Mutants of a nanobody against a SnoaL-like domain-containing protein

The target is a SnoaL-like domain-containing protein from Fulvivirga, with the sequence MSYLEKEKELQTMVNTGQLMDAFEKFYAEDVVLVEPSGDKFVGKEEARKHEIEFLGKVEAFHSAGITKITSNEEEATTCAEVWMEVTFKGMDAPMKLEQVAVKQWEGDQVKHERFYFNA
The binder is a nanobody, and the first parent sequence is QVQLQESGGGLVQAGGSLRLSCAASGRTSGIYPMGWFRQAPGTEREFVAAILVSSGSTYYADSVKGRFTISIDKAKNTVYLQMNSLKPEDTAVYYCAALDLYAPPEDALYWGQGTQVTVSS

Structure prediction before any mutation:
Amino acid sequence: MSYLEKEKELQTMVNTGQLMDAFEKFYAEDVVLVEPSGDKFVGKEEARKHEIEFLGKVEAFHSAGITKITSNEEEATTCAEVWMEVTFKGMDAPMKLEQVAVKQWEGDQVKHERFYFNA
Amino acid sequence: QVQLQESGGGLVQAGGSLRLSCAASGRTSGIYPMGWFRQAPGTEREFVAAILVSSGSTYYADSVKGRFTISIDKAKNTVYLQMNSLKPEDTAVYYCAALDLYAPPEDALYWGQGTQVTVSS
Repeated sequence: MSYLEKEKELQTMVNTGQLMDAFEKFYAEDVVLVEPSGDKFVGKEEARKHEIEFLGKVEAFHSAGITKITSNEEEATTCAEVWMEVTFKGMDAPMKLEQVAVKQWEGDQVKHERFYFNA
Repeated sequence: QVQLQESGGGLVQAGGSLRLSCAASGRTSGIYPMGWFRQAPGTEREFVAAILVSSGSTYYADSVKGRFTISIDKAKNTVYLQMNSLKPEDTAVYYCAALDLYAPPEDALYWGQGTQVTVSS
């Protein structure tokens, strides 16, 4: 599978409510996640905790999708502009969260991911 | 860890305008949605408006659409609620709320102390 096809499979799992399954399937044990703030989560254990804490803030997941997706296959790099519609606990309104995720792959696994909010 | 301070409430006649402010201080780097809720005596607290800090996308309750505008000054971590064409039904304590995406879920939601808005006929 190309890296573009891997990214599409990952995002399809996320868009169908399988965020943690996608995380476990595709992320390397030594992954580094970088937030828009520049904060890092080093290693899959810290990254997993981060994902679980995000989900713990969600009252309802309504939908998600991809607006743009591309890859550089020779560099094993993928970029996806994605959105999700959620209601956060205590906020009482559905909100559309948008971000860009830039991934560096090694084989079948994500080794590094940097997120950007609507910059 | 995050403190929210509302201001701008007061007494105004029907048809008038007020602008509420909510300044966020402390560890604000993880704040993502901010919003306004209100509670009149004998009612449940209800959603008024919200803004996503990064994108500027706005959300409104049907009862205030076209009359209220939420906005943000990112440099000051301050959210505003411009309330126009005020009605007696808008009389309530208005609360600012913010969600910190980086805090644990049990500690992620912050509320201000509230500011009274009273709309007289």
Every structure and every binding outcome here is computed, not measured, and any of them may be wrong.

What happens when four contact residues change at once, in the mutant Y32A/L52K/Y59G/A108G? In the parent sequence, the binder's Tyr32, in CDR1, touches the target's Leu97 and Phe117. Leu52 and Tyr59, both in CDR2, lie against the target's Met95, and the Tyr59 side chain also hydrogen-bonds to the backbone of Lys96. Ala108, in CDR3, touches the target's Lys57.

The mutant is a far poorer predicted binder, and the parent sequence stays. The model finds no reliable placement for it, so there are no new contacts to read. A likely reason is that three side chains shrink while a charged lysine arrives beside greasy Met95, but the four mutations can't be separated.

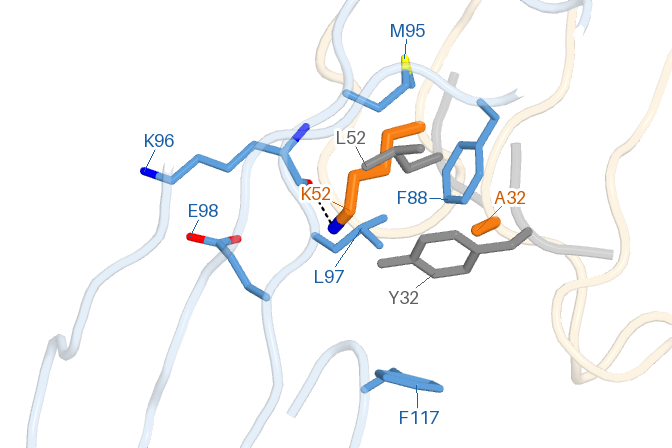
Y32A and L52K, with old side chains in gray, new ones in orange and the target's residues, including Met95, Leu97 and Phe117, in blue. In every panel, a dashed line is a polar contact in that particular model; only those that persist from model to model count as bonds in the text.

Suppose Leu52 alone changes, this time to a small polar residue: L52N. What becomes of its contact with the target's Met95?

The calculation sees practically no difference in binding, so the parent sequence is kept. The contact with Met95 gives way to a hydrogen bond from the Asn52 side chain to the backbone of the target's Lys96. Presumably a polar contact gained roughly pays for a greasy one lost.

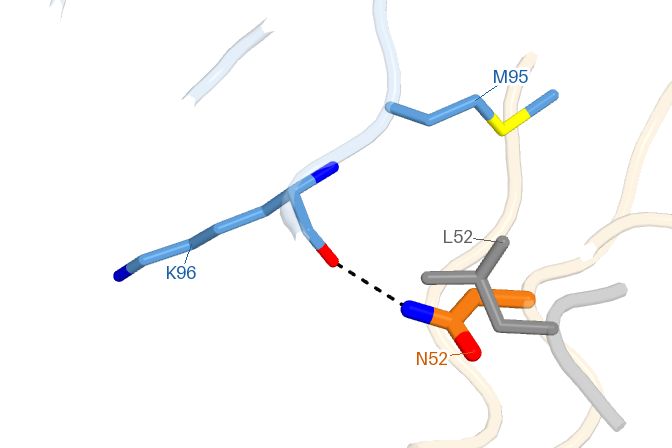
L52N beside the target's Met95 and Lys96.

Can the binder take more bulk near its center? The mutant P33V/G35L/L99F tests two CDR1 positions and one in CDR3. Pro33 touches the target's Phe88, Met91 and Met95, Gly35 has no steady contact, and Leu99 lies against Phe88.

The calculation strongly disfavors this mutant, and the parent sequence stands. Again no trustworthy pose emerges. G35L and L99F both add bulk, which may not fit, but nothing here shows which mutation does the harm.

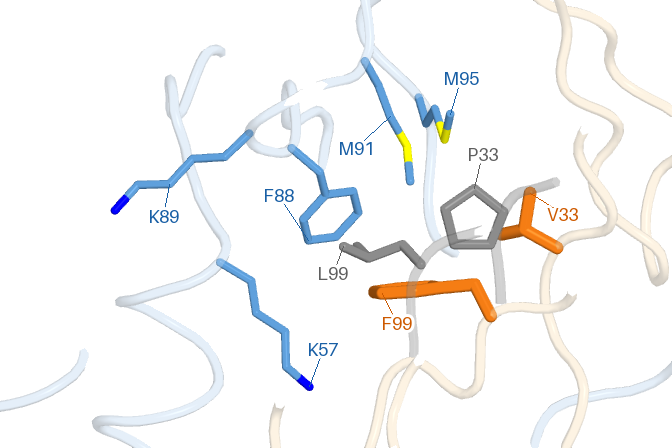
P33V and L99F near the target's Phe88, Met91 and Met95.

Now take Tyr32 by itself. It is aromatic, carries a hydroxyl and touches the target's Leu97 and Phe117. What does Y32I do, keeping the residue greasy but removing the ring?

Predicted binding is far stronger, and Y32I becomes the new parent sequence. Ile32 still touches Phe117 but no longer Leu97. Elsewhere, the binder's Leu99 gains the target's Met91, and Pro104 gains Glu53. A compact greasy side chain plausibly suits Phe117, though these modest shifts don't explain so large a gain.

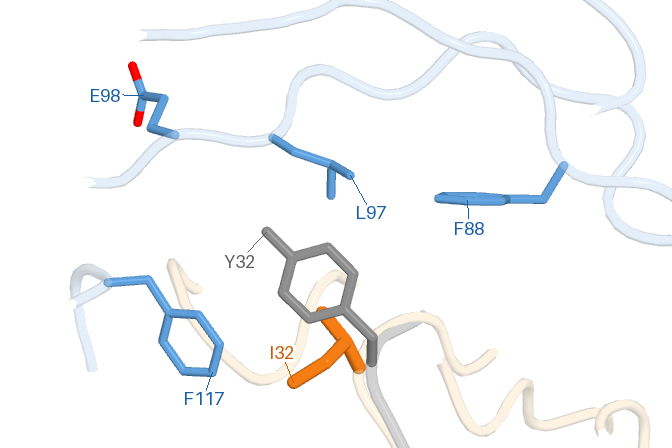
Y32I beside the target's Phe88, Leu97 and Phe117.

Would a positive charge help where the target is acidic? The CDR3 mutant A97F/Y102K/A103S tries one. Ala97 only grazes the target's Met91, Tyr102 rests on Glu35, and Ala103 uses its backbone to hydrogen-bond with Lys57.

This is a far poorer predicted binder, so the parent sequence with Ile32 remains. Yet the new contacts look respectable: Phe97 sits firmly on Met91, Lys102 forms a salt bridge with the target's Asp39 and a hydrogen bond with Ser37, and Ser103 keeps the backbone bond. The binder's Phe37 loses Asp92 and Pro104 loses Glu53. Those losses seem too small to account for the result, which the contacts leave unexplained.

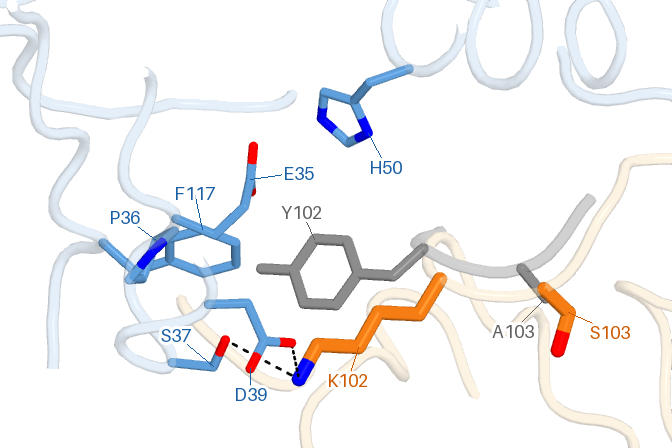
Y102K and A103S near the target's Glu35, Ser37 and Asp39.

What does Tyr59 contribute on its own? The mutant Y59K replaces its ring, which touches the target's Met95, and its side-chain hydrogen bond to the backbone of Lys96.

Predicted binding is weaker, and the parent sequence is kept. Lys59 touches the target's Ala93 and Met95 but makes no hydrogen bond. Ala50 picks up Met95 while Pro33 loses it. In this setting, the lost hydrogen bond is a reasonable suspect.

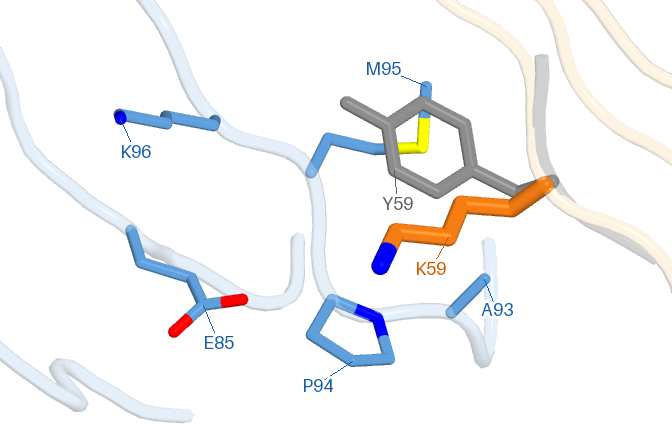
Y59K beside the target's Ala93, Met95 and Lys96.

How much trimming will this surface bear? In P33G/L52V/Y59G/P104Y, three side chains shrink and one grows. Pro33 touches the target's Phe88 and Met95, Leu52 touches Met95 and Leu97, Tyr59 has the contacts just described, and Pro104, in CDR3, touches Glu53.

The mutant is strongly disfavored by the calculation, and the parent sequence holds its place. No dependable pose is produced. Losing greasy bulk around Met95 at several positions together is a likely cause, though P104Y could also contribute.

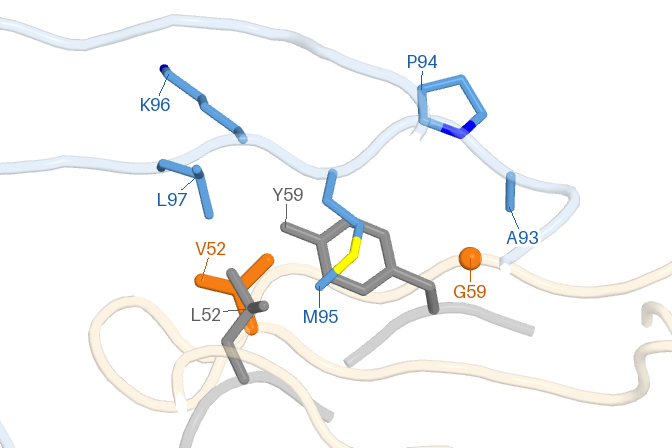
L52V and Y59G near the target's Met95, Lys96 and Leu97.

Could a large aromatic residue at position 54 make more of the target's Phe117? The mutant is S54W/S55G/Y59P/D100E. Ser54, in CDR2, already touches Phe117, its neighbor Ser55 lightly meets Asn118, and Asp100, in CDR3, lightly meets Lys57. Tyr59 still holds Met95 and the Lys96 backbone.

It comes out as a poorer predicted binder, and the parent sequence goes on unchanged. Trp54 stays on Phe117, while Gly55 and Glu100 keep their light touches. Pro59 reaches Ala93 and Met95 without a hydrogen bond. Around them, Ile32 moves from Phe117 to Phe88, Pro33 gains Met91, Ala50 gains Met95, Leu99 loses Met91 and Leu101 loses Phe88. Proline's side chain cannot hydrogen-bond, which may be part of the cost.

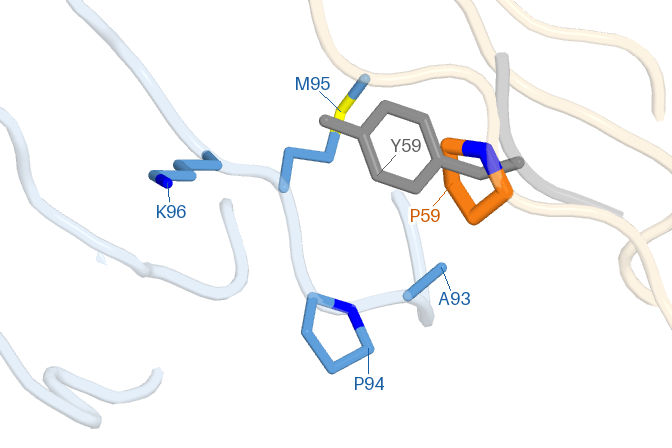
Y59P beside the target's Ala93, Met95 and Lys96.

What if the polarity of several contacts is shuffled, as in Y59S/Y102L/P105Y? Tyr59 plays its usual part, Tyr102 rests on the target's Glu35, and Pro105, in CDR3, touches Glu53, Gly56 and Lys57.

Predicted binding is much weaker, so the parent sequence is retained. Ser59 merely brushes Ala93, Pro94 and Met95, and Leu102 has only loose contacts around Glu35 and His50. Tyr105 keeps Gly56 and Lys57 and adds a backbone hydrogen bond to Glu53. Ala50 gains Met95, but Pro33 loses it and Pro104 loses Glu53. Small Ser59 probably fills less space than tyrosine, though the mutations came together.

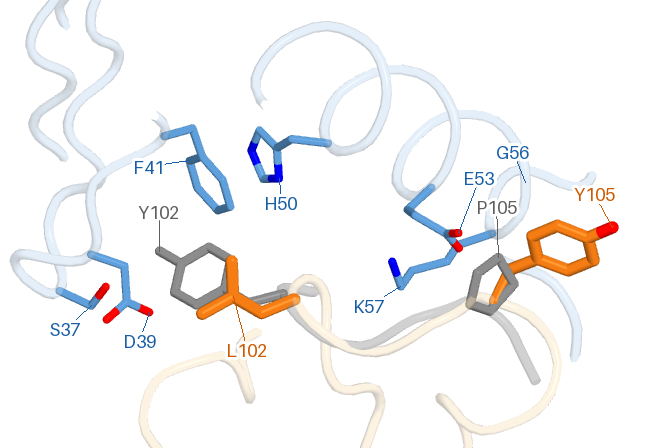
Y102L and P105Y near the target's Glu53, Gly56, Lys57 and His50.

Next, a mostly polar set: P33Q/M34V/L52N/Y59K. Pro33 touches the target's Phe88 and Met95, Met34 grazes Met91, Leu52 lies on Met95 and Leu97, and Tyr59 holds Met95 and the Lys96 backbone. Do two mutations already seen alone behave the same way in company?

The mutant is favored by the calculation and becomes the new parent sequence. The Gln33 side chain hydrogen-bonds to the backbone of the target's Ala93 while touching Met91 and Met95. Asn52 keeps Met95 and bonds to the Lys96 backbone, Lys59 touches Ala93, and Val34 still grazes Met91. Ile32 now reaches Phe88 and Met95, and Ser54 trades Phe117 for a side-chain hydrogen bond to the backbone of Asn118. Pro104 loses Glu53. The new polar contacts may help, but since L52N alone was neutral and Y59K alone was poorer, the gain can't be assigned to one mutation.

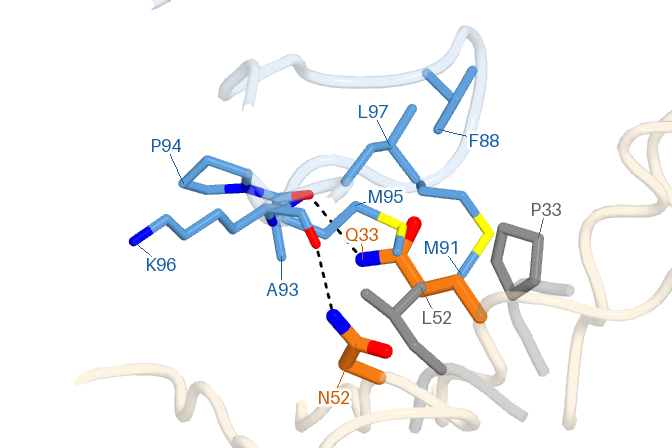
P33Q and L52N near the target's Met91, Ala93, Met95 and Lys96.

Does the site now prefer greasier residues? In N52F/A97V/Y102I, Asn52 gives up a side chain that touches Met95 and bonds to the Lys96 backbone, Ala97 grazes Met91, and Tyr102 now touches the target's Ser37.

The answer is a far poorer predicted binder, and the parent sequence is unchanged. No reliable pose is available. Phenylalanine cannot replace the hydrogen bond made by the Asn52 side chain, which is one plausible reason among the three mutations.

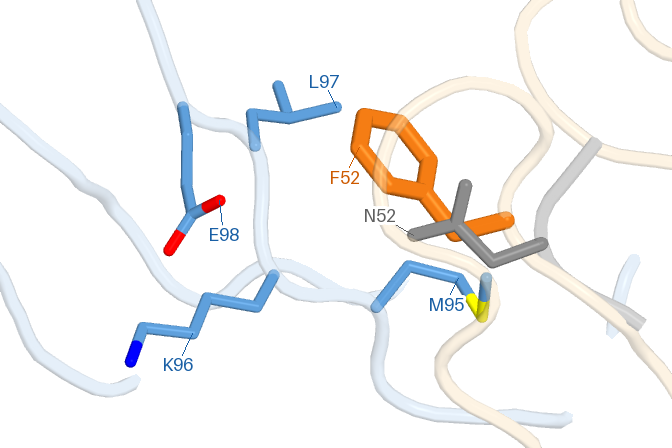
N52F beside the target's Met95, Lys96 and Leu97.

What if Ser54 alone becomes greasy, in the mutant S54L? Its side chain currently hydrogen-bonds to the backbone of the target's Asn118.

Predicted binding hardly moves, and the parent sequence is kept. Leu54 drops that bond and settles on Phe117 instead. As with L52N earlier, one kind of contact seems to pay for the other, here in the opposite direction.

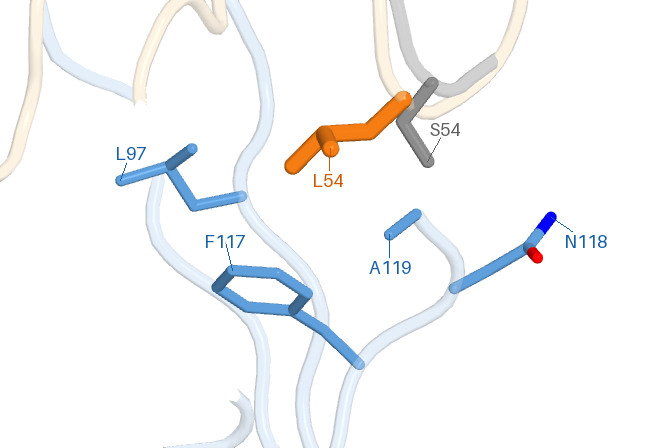
S54L beside the target's Phe117 and Asn118.

Can Ile32 give way to a charge while CDR3 is reshaped? The mutant is I32K/L101W/Y102A/A108G. Ile32 touches the target's Phe88 and Met95. Leu101 lies against Phe54 and Phe88 and bonds to Lys57 through its backbone. Tyr102 touches Ser37, and Ala108 touches Lys57.

The calculation disfavors it heavily, and the parent sequence survives. With no confident placement, the new contacts are unknown. A lysine charge among greasy Phe88 and Met95 is a likely problem, but the other mutations may matter as much.

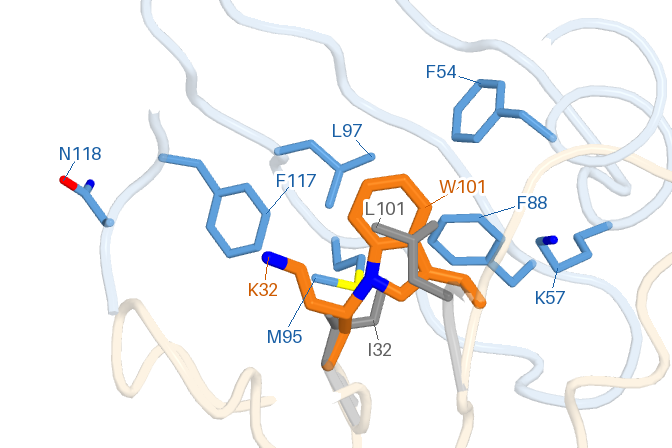
I32K and L101W, laid onto the parent's pose, near the target's Phe54, Lys57, Phe88 and Met95.

S54L returns with company in S54L/L99M/L109P. Ser54 bonds to the Asn118 backbone, Leu99 touches the target's Phe88 and Met91, and Leu109, late in CDR3, touches Gly90 and Met91. Does the combination do more than S54L did?

It does: this is a better predicted binder and the new parent sequence. Leu54 sits on Phe117, Met99 holds Phe88 and Met91 and adds Lys57, and Pro109 keeps its predecessor's contacts. The binder's Arg27 gains a salt bridge with the target's Asp39, while Leu101 loses Phe88 and Ala108 loses Lys57. Since S54L alone was neutral, L99M, L109P or the combination probably matters, perhaps through methionine's longer, flexible side chain.

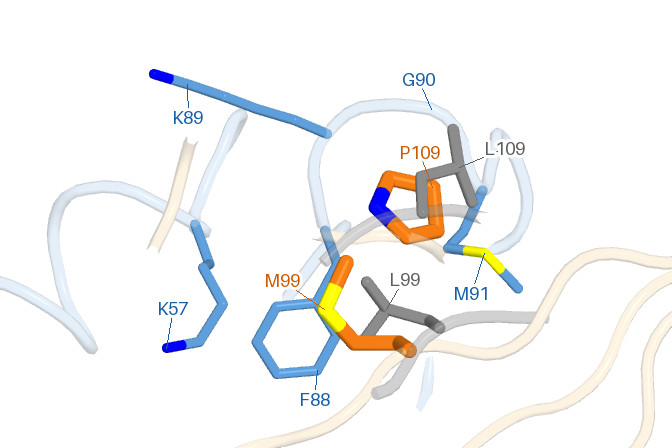
L99M and L109P near the target's Lys57, Phe88, Gly90 and Met91.

Would earlier residues serve as well in this new setting? Q33N/K59Y/M99L/P109L restores three of them and shortens Gln33. Gln33 touches Met91 and Met95 and bonds to the Ala93 backbone, Lys59 touches Ala93, Met99 covers Lys57, Phe88 and Met91, and Pro109 touches Gly90 and Met91.

Predicted binding is far weaker, and the parent sequence remains. No dependable pose shows why. Asparagine is shorter than glutamine and may miss the Ala93 backbone, but the restored residues could share the blame.

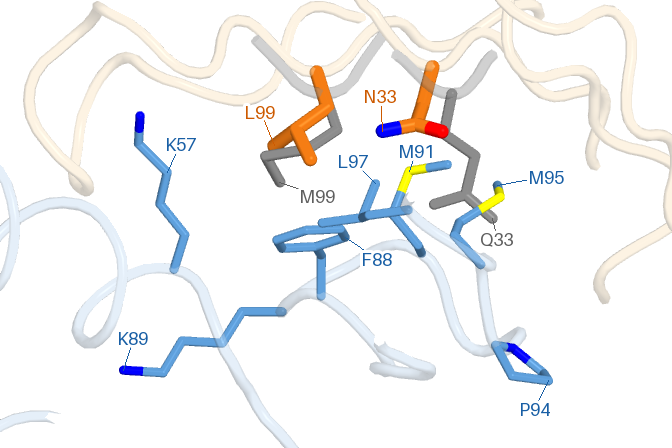
Q33N and M99L near the target's Phe88, Met91 and Met95.

Finally, what does Gln33 do by itself? Q33P brings back the original proline, removing a side chain that touches Met91 and Met95 and hydrogen-bonds to the backbone of Ala93.

The mutant is a far poorer predicted binder, and the parent sequence stays. The pose is unreliable, so the contacts don't show the full cause. Proline cannot make that side-chain hydrogen bond, which probably counts now that the surrounding residues have changed.

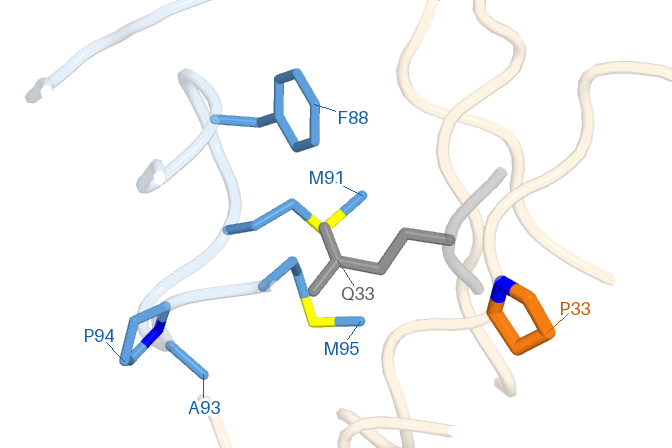
Q33P beside the target's Met91, Ala93 and Met95.

The best design overall is therefore S54L/L99M/L109P, built on Y32I and P33Q/M34V/L52N/Y59K. It is a far better predicted binder than the starting nanobody, and its sequence is QVQLQESGGGLVQAGGSLRLSCAASGRTSGIIQVGWFRQAPGTEREFVAAINVLSGSTKYADSVKGRFTISIDKAKNTVYLQMNSLKPEDTAVYYCAAMDLYAPPEDAPYWGQGTQVTVSS

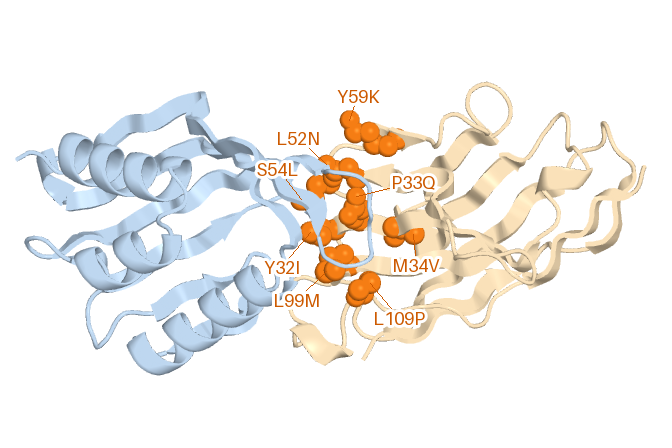
The whole final complex, with the target in pale blue, the binder in pale orange and the side chains that differ from the start as orange spheres.

What, then, does this target want from a binder? The predictions favor a greasy center with polar side chains at its edge. At position 32 they favor compact, greasy isoleucine, facing Phe88 and Met95; alanine and lysine appear there only in failing groups. At 33, glutamine suits the final setting, where it meets the Ala93 backbone and proline alone is strongly disfavored, although proline served in earlier parents.

Position 52 accepts leucine or asparagine in the starting background, and asparagine can bond to the Lys96 backbone. Lysine, valine and phenylalanine there all came in failing groups. Position 54 takes serine or leucine about equally. Position 59 depends on its surroundings: tyrosine beats lysine in the one direct test, yet lysine belongs to the best design.

In CDR3, methionine at 99 and proline at 109 came in with a favored group, so their separate value is unknown. Leu101, Tyr102, Ala103 and Pro105 line Phe54, Glu35, Ser37, Glu53, Gly56 and Lys57; every group that altered any of them did much worse, so keeping them is the cautious choice. What the predictions advise against is charge at position 32, trimming several contacts at once, and assuming that a residue which worked in one background will work in the next.